The target is a Vsp/OspC family lipoprotein from Borrelia, the genus of spirochetes that includes the agents of Lyme disease. Its partner here is a minibinder, a small protein of 63 residues built from three helices. All structures and binding outcomes below are computed; none has been measured.

Target sequence: MKRITFCALLMTLFLLMSCNNSGKNLKDDEVAKPDGTVIDLAKVSAEIKEATVFVAGLREVQVLVFSINDLAKVIGKKIDANGSLVDDSNHHGPLVSGAYQIITSVNTKLKALELEAEKFDGMKSKIIAAKTLGEGFLTKLKTAHSDIAKNDAQDTDVKKALVKDNDDKTKGAEELGKLNTAVNDLVKSAKELAENAIKKLTASVKKTPTQSS

Starting binder, the first template: SEEVEKEAEEIRNYLETKSNFSEEEKKEALESIDYIVKSEPKYGKMMTIYMLPVLFYKLVASQ

A model of the two together, with the target as the first chain:
């Protein structure tokens, strides 16, 4: 951690020393790169910050969606006095109801992030798609509740809901797997937005000459 | 300056309320924020304002 924070500071100083006021008619918050490109420093700084907050919010969702994998580990299991998992086949208590509440939280957070996504091209539609998958998962759990949301639910039925890689995914697992993929893609895309904004500060950005691309 | 301190405080708030860093990692990150803020007389407001969002991204991305 200390090395990562220190390296980030050094890289920031290096990037900033590559930009300057060139003597053009620049506003107070503008600098020119060596290639003559004008940068609004306040605008780029705000862009980086806004993308970073967006990444942080999406990572909260990613952690919650991924946590269903940990709930799936206790299908047919219970803890012992040492905290080890031991067999307890076909006993689940409120396990599926816990998964339902976690994904309810995910959908609430995605709804809030949808508003924030208006600042970023193409992110709003991806968040709406992820939210639709979360809603589909909840609908599947409700439809299958009599099979999966009871104390003596069969292990095999609960797996169809909570194990995203289960052969039979018909009780929610298909939507869960797609939701995991969609949220991972959202985090990746948001990180790219932040990283692209940071790259605007580099003095050695190669400009491809005007080309048909 | 007040703008630099506002930006720094937002990152401190993230560290204290939303990050999953250890207390030692938070201390190191807070020290780096303080270093950047203290560098404003040397590098100016414009240079200092940049460093904070880049540090913020690196902190968020490192989790």
């Amino acid at each position: 951690m200390k090395r990562i924070t220190f390296c980030a500071l050094l890289m920031t100083l290096f990037l900033l020393m590559s930009c300057n006021n060139s003597g053009k008619n620049l506003k107070d918050d503008e600098v020119a790169k060596p290639d003559g490109t004008v940068i609004d420093l306040a605008k780029v700084s705000a862009e980086i910050k806004e993308a970073t907050v967006f990444v942080a919010g999406l990572r909260e969702v990613q952690v919650l969606v991924f946590s269903i994998n940990d709930l799936a580990k206790v299908i047919g299991k219970k803890i012992d006095a040492n905290g080890s998992l031991v067999d307890d086949s076909n006993h689940h208590g409120p396990l599926v109801s816990g998964a339902y509440q976690i994904i309810t939280s995910v959908n609430t957070k995605l709804k809030a992030l949808e508003l924030e996504a208006e600042k970023f091209d193409g992110m709003k539609s991806k968040i709406i798609a992820a939210k639709t998958l979360g809603e589909g998962f909840l609908t599947k759990l409700k439809t299958a509740h009599s099979d999966i949301a009871k104390n003596d639910a069969q292990d095999t039925d609960v797996k169809k809901a909570l194990v995203k890689d289960n052969d039979d995914k018909t009780k929610g697992a298909e939507e869960l797997g797609k939701l995991n993929t969609a949220v991972n893609d959202l985090v990746k895309s948001a990180k790219e937005l932040a990283e692209n904004a940071i790259k605007k500060l580099t003095a050695s950005v190669k400009k491809t000459p005007t080309q048909s691309s | 300056s007040e703008e630099v301190e506002k930006e720094a405080e937002e990152i401190r708030n993230y560290l204290e309320t939303k990050s999953n860093f250890s207390e030692e990692e938070k201390k190191e990150a807070l020290e780096s924020i303080d270093y950047i803020v203290k560098s404003e007389p040397k590098y100016g407001k414009m240079m200092t304002i940049y460093m904070l969002p880049v540090l913020f991204y690196k902190l968020v991305a490192s989790q």

The site on the target is formed mostly by helices. Its middle is largely greasy, with Leu16, Leu41, Val44, Ile48, Val53, Ile198 and Leu201 among the residues on offer. Charged residues lie among and around them, including Lys49, Arg59, Glu60, Lys191 and Glu195. The binder meets this surface mainly with its third helix, where Met46, Met47, Tyr50, Met51, Pro53, Phe56, Tyr57 and Val60 all make contact. On its first helix, Glu7 and Glu10 form salt bridges with the target's Lys49. Each variant below carries one swap and is compared with the template, meaning the best binder so far.

## Variant 1: Ala61 to Glu

In the presence of Ala61 to Glu, binding to the target is predicted to be unaffected, so the template stays as it is. Ala61 sits near the end of the binder's third helix, where it only grazes the target's Lys191. The new glutamate comes close to the target's Glu195, which has the same negative charge. Elsewhere, the binder's Tyr35 and Ile36 lose their contact with the target's Leu9, and Tyr50 loses Leu16. The small alanine had little contact to give up, which may be why the swap costs so little.

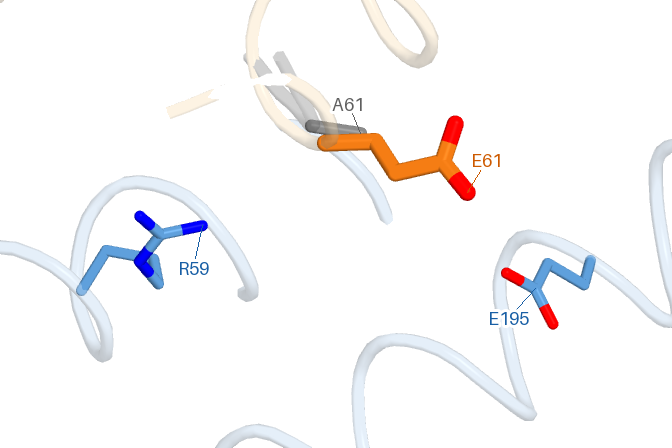
Close-up of Ala61 to Glu, with the old side chain in gray, the new one in orange and the target's Arg59 and Glu195 in blue. The close-ups each come from a single predicted structure, whose polar contacts are dashed; only those that persist from model to model count as bonds in the text.

## Variant 2: Phe56 to Pro

The computed binding call for Phe56 to Pro against the target is a loss, and the template is kept. Phe56, on the third helix, lies against the target's Thr52 and Val53. Proline keeps only a glancing touch on Thr52, and the whole binder settles differently. Tyr50 picks up a hydrogen bond to the target's Asp29 and touches Ala42, but leaves Leu16 and Leu201. The likely reason is lost size: the smaller proline cannot cover what the aromatic ring covered.

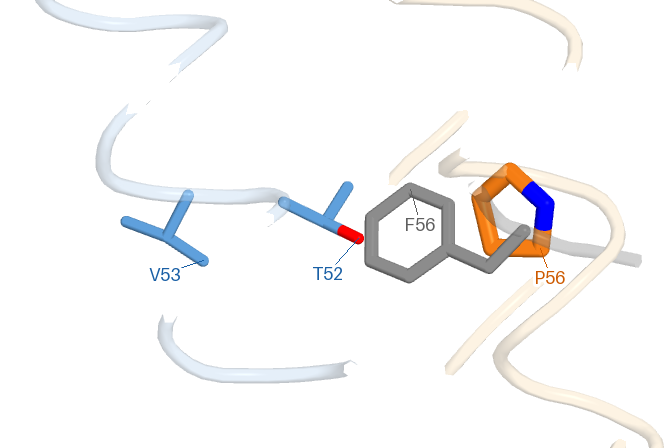
Close-up of Phe56 to Pro beside the target's Thr52 and Val53.

## Variant 3: Tyr35 to Val

Carrying Tyr35 to Val, the binder is probably no different from the template, which remains in place. Tyr35 belongs to the second helix and rests on the target's Leu9. Valine is too short to keep a lasting contact there, and the binder's Pro53 also loses its contact with Ser45. Since the prediction hardly moves, the tyrosine's hold on Leu9 probably contributes little.

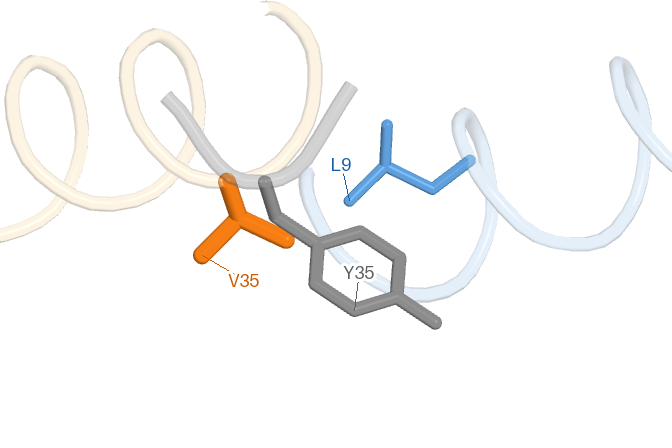
Close-up of Tyr35 to Val near the target's Leu9.

## Variant 4: Met46 to Leu

In the presence of Met46 to Leu, binding to the target is predicted to be enhanced, and Leu46 is carried forward in the new template. Met46, at the start of the third helix, touches the target's Asp29 and Leu41. Leucine touches both and adds Asn21 and Val31. Nearby, Tyr50 gains Ile48 and Pro53 gains Lys49, while Ile36 loses Leu9. The wider contact may help, but the two side chains are both greasy and similar in size, so the reason remains uncertain.

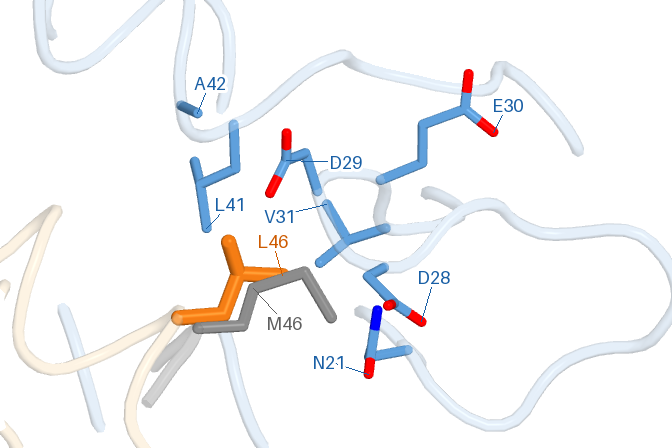
Close-up of Met46 to Leu, with the target's Asn21, Asp29, Val31 and Leu41 among the residues drawn.

## Variant 5: Gln63 to Asn

The computed binding call for Gln63 to Asn against the target is a loss, so the template is unchanged. Residue 63 is the binder's last, in a loop, and its backbone hydrogen-bonds to the target's Arg59. Asparagine, one carbon shorter, keeps that bond. The binder's position changes, though: Met47 leaves Leu16, Pro53 leaves Lys49 and Phe56 leaves Val53, while Val54 gains Ile198 and the backbone of Val60 gains a bond to Arg59. The contacts at residue 63 itself do not explain the loss; the packing given up elsewhere may.

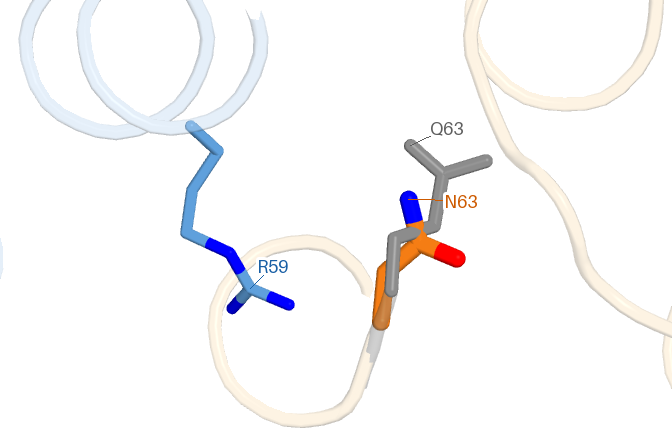
Close-up of Gln63 to Asn beside the target's Arg59.

## Variant 6: Tyr57 to Leu

Carrying Tyr57 to Leu, the binder is probably far weaker than the template, which stays. Tyr57 sits on the third helix against the target's Thr52, Lys191, Ala194, Glu195 and Ile198, and its side chain hydrogen-bonds to Glu195. Leucine keeps Thr52, Ala194 and Ile198 and adds Ile48, but loses both charged neighbors and the hydrogen bond. Phe56 also loses Val53, while the backbone of Ala61 gains a bond to Lys191. The likely reason is polarity: leucine fills greasy space but cannot hydrogen-bond to Glu195.

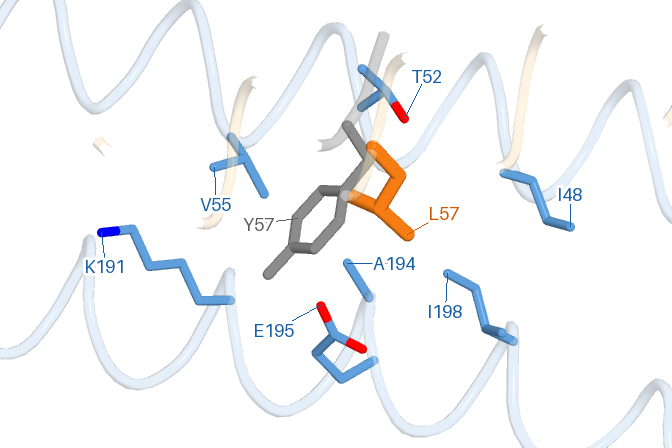
Close-up of Tyr57 to Leu, with the target's Ile48, Thr52, Lys191, Ala194, Glu195 and Ile198 among the residues drawn.

## Variant 7: Val54 to Ile

In the presence of Val54 to Ile, binding to the target is predicted to be diminished, and the template is kept. Val54, on the third helix, brushes the target's Met11, Ile48 and Ile198 without settling on any of them. The slightly larger isoleucine rests on Leu201 instead. Around it, Tyr50 trades Ile48 for Ser45, and Pro53 loses Ser45. The swapped residue gains a firmer contact, so the contacts do not clearly explain the loss. One possibility is that the added bulk disturbs its neighbors.

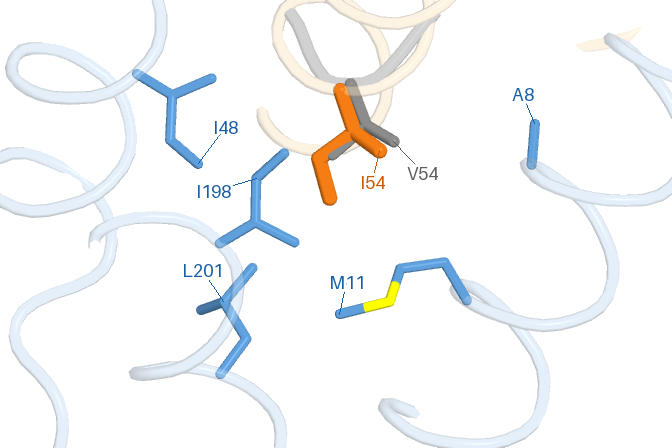
Close-up of Val54 to Ile, with the target's Met11, Ile48, Ile198 and Leu201 among the residues drawn.

## Variant 8: Phe56 to Leu

The computed binding call for Phe56 to Leu against the target is a large loss, so the template does not change. The phenylalanine reaches both Thr52 and Val53 of the target; leucine holds Thr52 and drops Val53. No other contact is seen to change. Leucine is greasy too, so greasiness alone does not seem to be enough here. The smaller, non-aromatic side chain probably covers too little, which also fits the earlier loss with proline.

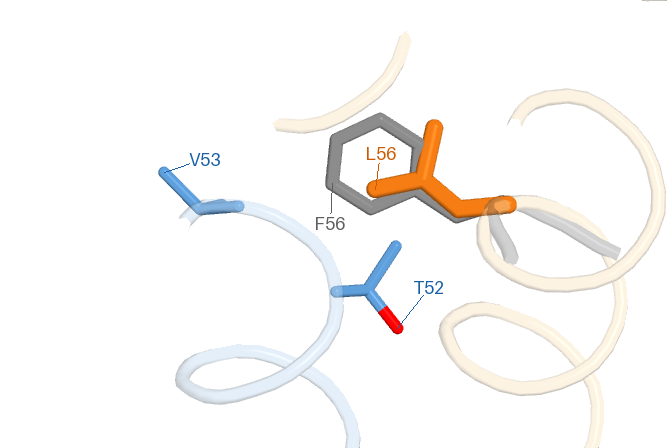
Close-up of Phe56 to Leu beside the target's Thr52 and Val53.

## Variant 9: Tyr57 to Ser

Carrying Tyr57 to Ser, the binder is probably far weaker than the template, which remains in place. Of the tyrosine's contacts, serine keeps only Thr52. The hydrogen bond to the target's Glu195 is gone, as are Lys191, Ala194 and Ile198. Tyr50 shifts as well, gaining Ala42 and Ser45 but losing Ile48 and Leu201, and Pro53 loses Ser45. Serine does carry a hydroxyl group, but it is probably too small to replace what the large aromatic side chain did.

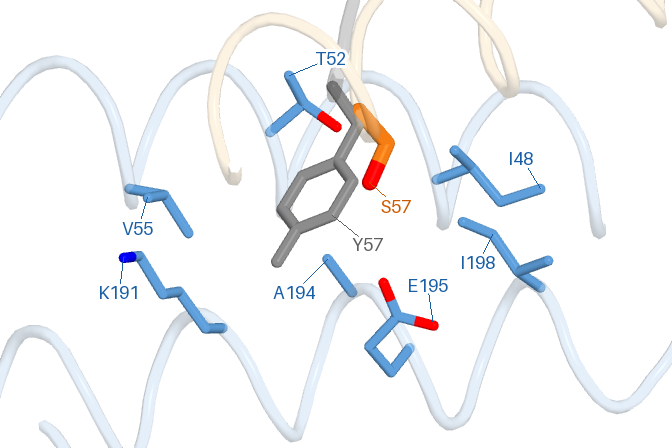
Close-up of Tyr57 to Ser, with the target's Thr52, Lys191, Ala194, Glu195 and Ile198 among the residues drawn.

## Variant 10: Pro53 to Asp

In the presence of Pro53 to Asp, binding to the target is predicted to be enhanced. The new template therefore carries Asp53 together with Leu46. Pro53, on the third helix, lies against the target's Ser45, Ile48 and Lys49. Aspartate keeps only Ile48, while its neighbor Val54 gains Ile198. Fewer contacts at the swapped residue do not explain a gain. A negative charge in the neighborhood of the positive Lys49 may help, although no salt bridge between them is seen.

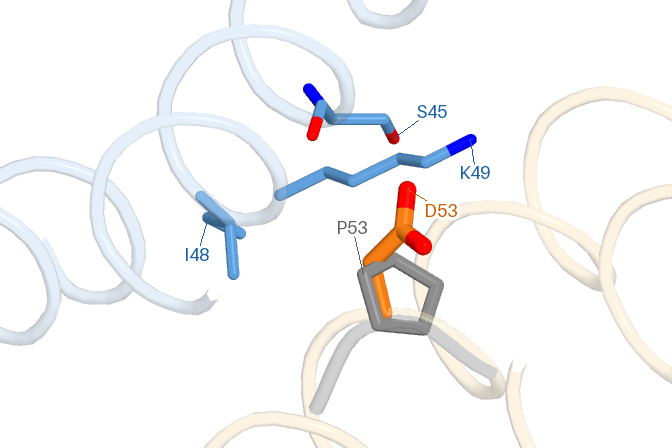
Close-up of Pro53 to Asp beside the target's Ser45, Ile48 and Lys49.

## Variant 11: Tyr50 to Glu

The computed binding call for Tyr50 to Glu against the target is a large loss, and the template stays. Tyr50 sits mid-interface on the third helix, against the target's Leu41, Val44, Ile48 and Leu201, and its side chain hydrogen-bonds to the backbone of Ile198. Glutamate touches Leu16, Leu41, Ser45 and Leu201 and forms new hydrogen bonds to both the side chain and the backbone of Ser45. Leu46 loses Ala42, and Val54 loses Ile198. The new bonds do not rescue the prediction, probably because a charged group suits such greasy surroundings poorly.

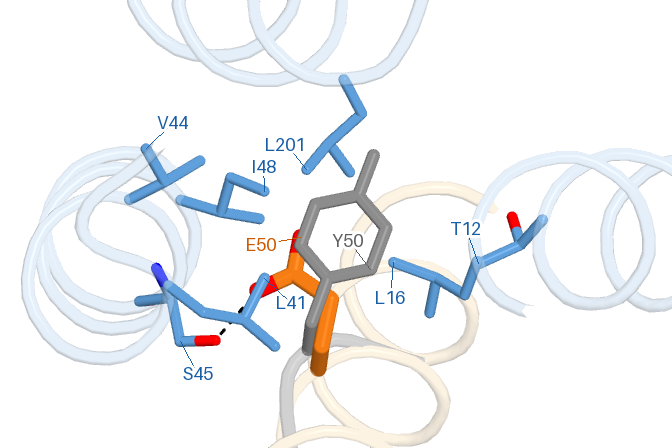
Close-up of Tyr50 to Glu, with the target's Leu16, Leu41, Val44, Ser45, Ile48 and Leu201 among the residues drawn.

## Variant 12: Leu46 to Met

Carrying Leu46 to Met, the binder is probably no different from the template, so Leu46 is retained. This swap restores the starting residue, now alongside Asp53. Leucine and methionine touch the same three target residues: Asp29, Leu41 and Ala42. With similar size and greasiness, they appear interchangeable in this setting. That casts some doubt on how much the earlier gain from leucine reflects the side chain itself.

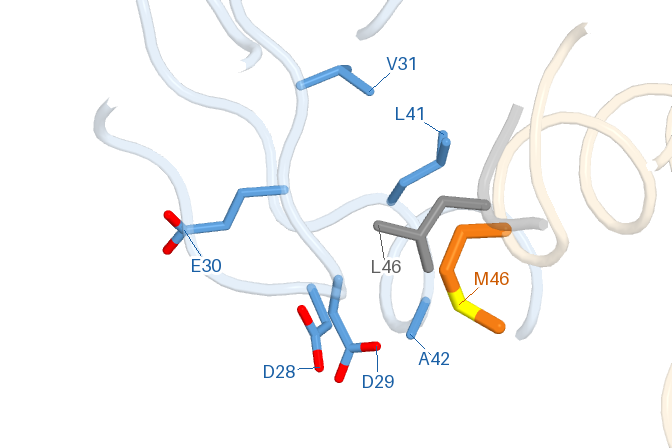
Close-up of Leu46 to Met, with the target's Asp29, Leu41 and Ala42 among the residues drawn.

## Variant 13: Met47 to Phe

In the presence of Met47 to Phe, binding to the target is predicted to be unaffected, and the template is kept. Met47, on the third helix, touches the target's Leu16, Leu41 and Leu201. Phenylalanine holds on to Leu16 and Leu41, gives up Leu201, and reaches Cys19 and Val31. One set of greasy contacts replaces another, which may be why the prediction stays level.

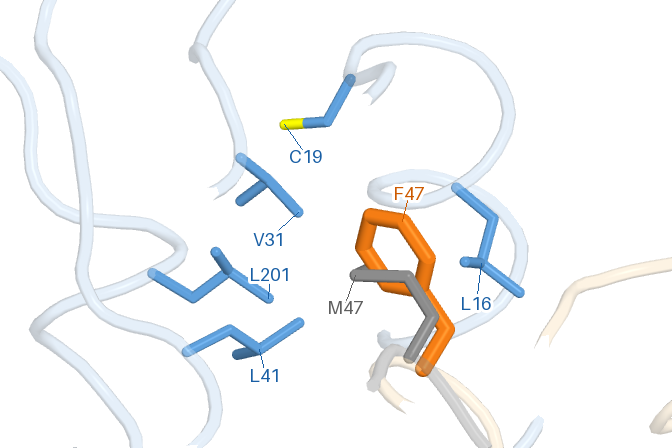
Close-up of Met47 to Phe beside the target's Leu16, Cys19, Val31, Leu41 and Leu201.

## Variant 14: Lys18 to Ser

The computed binding call for Lys18 to Ser against the target is no change, and the template keeps its lysine. Lys18 lies on the first helix, away from the third-helix core of the interface, and forms a salt bridge with the target's Glu60. Serine is short and uncharged, so the bridge disappears and nothing lasting replaces it. This one charge pair therefore seems to carry little weight in the prediction.

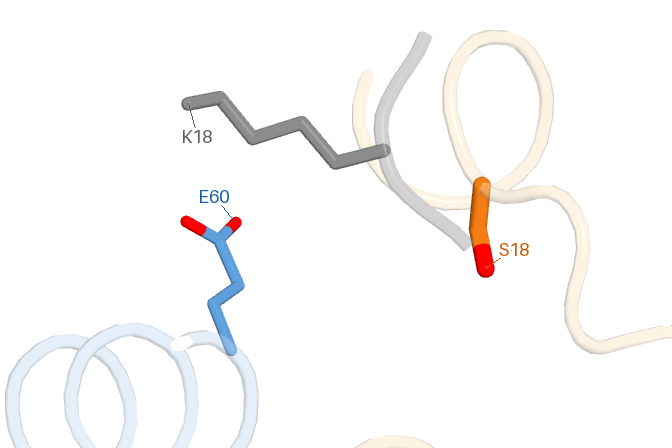
Close-up of Lys18 to Ser near the target's Glu60.

## Variant 15: Ser32 to Trp

Carrying Ser32 to Trp, the binder is probably no different from the template, which is unchanged. Ser32, on the second helix, has no lasting contact with the target. Tryptophan is far larger, yet it only skims the target's Met11, and the binder's placement moves somewhat. Added aromatic bulk probably brings little when it finds no firm surface to cover.

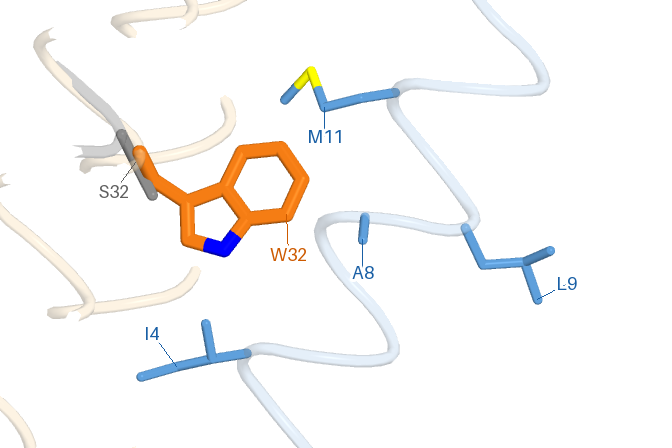
Close-up of Ser32 to Trp, with the target's Leu9 and Met11 among the residues drawn.

## Variant 16: Tyr57 to Leu, on the newer template

In the presence of Tyr57 to Leu, binding to the target is predicted to be greatly diminished, so Tyr57 stays. This is a swap seen before, now tested alongside Leu46 and Asp53. Leucine again touches Ile48, Thr52, Ala194 and Ile198 and again lacks the hydrogen bond to the target's Glu195. This time the binder also shifts: Leu46 loses Leu41 and Ala42, and Tyr50 loses its bond to the backbone of Ile198. The missing polar group remains a likely reason, and the result holds in both templates.

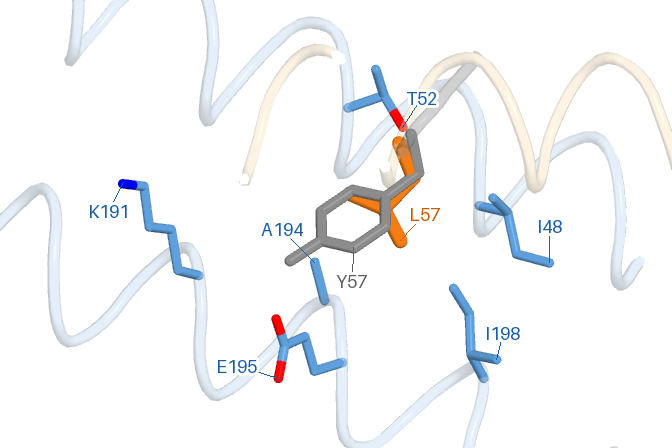
Close-up of Tyr57 to Leu on the newer template, with the target's Ile48, Thr52, Lys191, Ala194, Glu195 and Ile198.

## Variant 17: Tyr57 to Val

The computed binding call for Tyr57 to Val against the target is a large loss, and the template is kept. Valine touches Ile48, Thr52, Ala194 and Ile198, the same four target residues that leucine reaches, and it too lacks the bond to Glu195. The binder moves, Tyr50 loses its hydrogen bond to the backbone of Ile198, Asp53 leaves Ile48, and Val54 leaves Ile198. As with leucine, a greasy side chain without a polar group is probably a poor substitute.

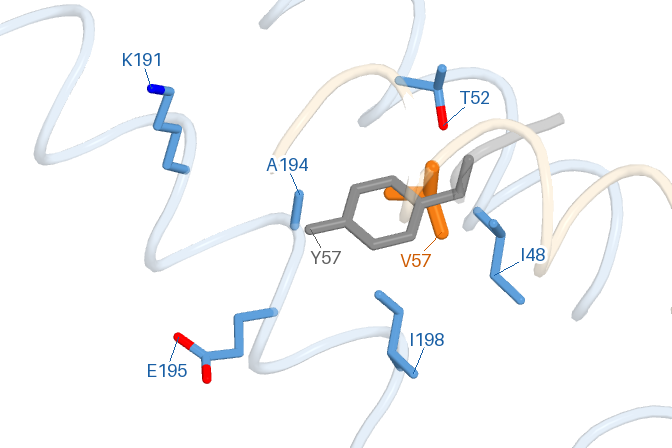
Close-up of Tyr57 to Val beside the target's Ile48, Thr52, Lys191, Ala194, Glu195 and Ile198.

## Variant 18: Leu46 to Gly

Carrying Leu46 to Gly, the binder is probably no different from the template, which keeps its leucine. Glycine has no side chain beyond a hydrogen, and it merely grazes the target's Asp29, Leu41 and Ser45, where leucine rested on Asp29, Leu41 and Ala42. Losing that much bulk without a predicted penalty suggests that packing at this position adds little in this template.

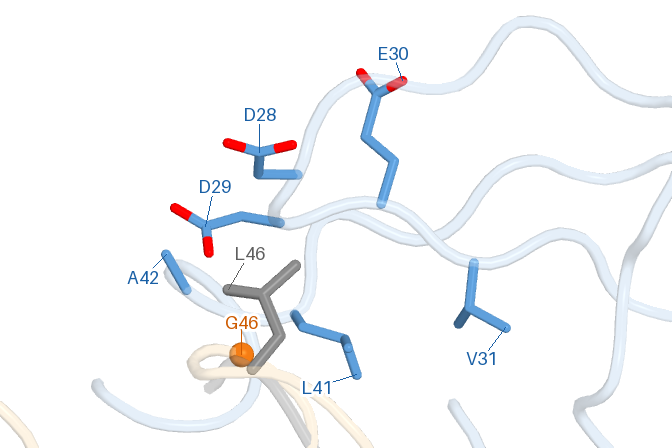
Close-up of Leu46 to Gly, with the target's Asp29, Leu41 and Ala42 among the residues drawn.

## The best binder and what this target wants

The overall best binder carries two swaps, Met46 to Leu and Pro53 to Asp. It is predicted to bind far more strongly than the starting binder, and its modelled interface is a confident one.

Final binder: SEEVEKEAEEIRNYLETKSNFSEEEKKEALESIDYIVKSEPKYGKLMTIYMLDVLFYKLVASQ

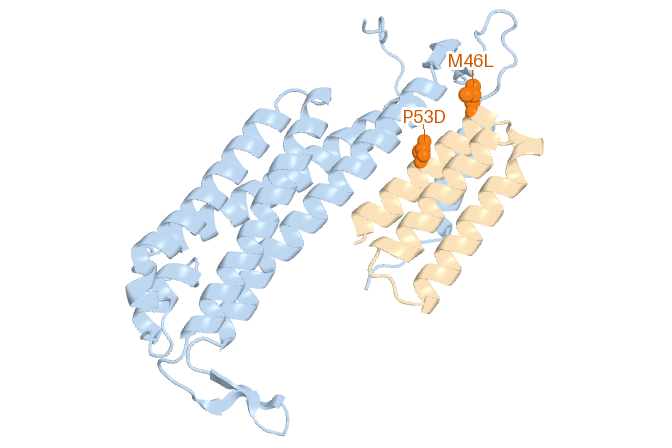
The whole final complex, with the target in pale blue, the binder in pale orange, and the side chains that differ from the start, Leu46 and Asp53, as orange spheres.

The predictions favor a binder that keeps its third helix firmly on the target's greasy helical surface, with three aromatic residues as its anchors. Position 57 calls for a side chain that is both large and able to hydrogen-bond. Tyrosine does this by covering Thr52, Ala194 and Ile198 while bonding to Glu195, and leucine, valine and serine all fall far short. Position 56 favors the broad ring of phenylalanine against Thr52 and Val53, since both leucine and proline are predicted to weaken binding. Position 50 favors tyrosine among greasy neighbors, and the one alternative tried, a charged glutamate, is predicted to be costly.

Position 53 favors aspartate over proline, possibly because of the positive charge nearby, though the contacts do not settle the matter. Leucine at position 46 accompanies a predicted gain early on, but methionine and even glycine later look equivalent, so it is best treated as a flexible position. Position 47 accepts either methionine or phenylalanine.

Some small swaps also deserve caution. Val54 to Ile and Gln63 to Asn look conservative, yet both are predicted to weaken binding for reasons the contacts leave unclear. By contrast, positions 18, 32, 35 and 61 tolerate the single swap tried at each, which makes them less promising places to seek affinity and perhaps freer places to adjust other properties. Above all, the predictions advise against trimming the aromatic anchors or placing a charge at position 50.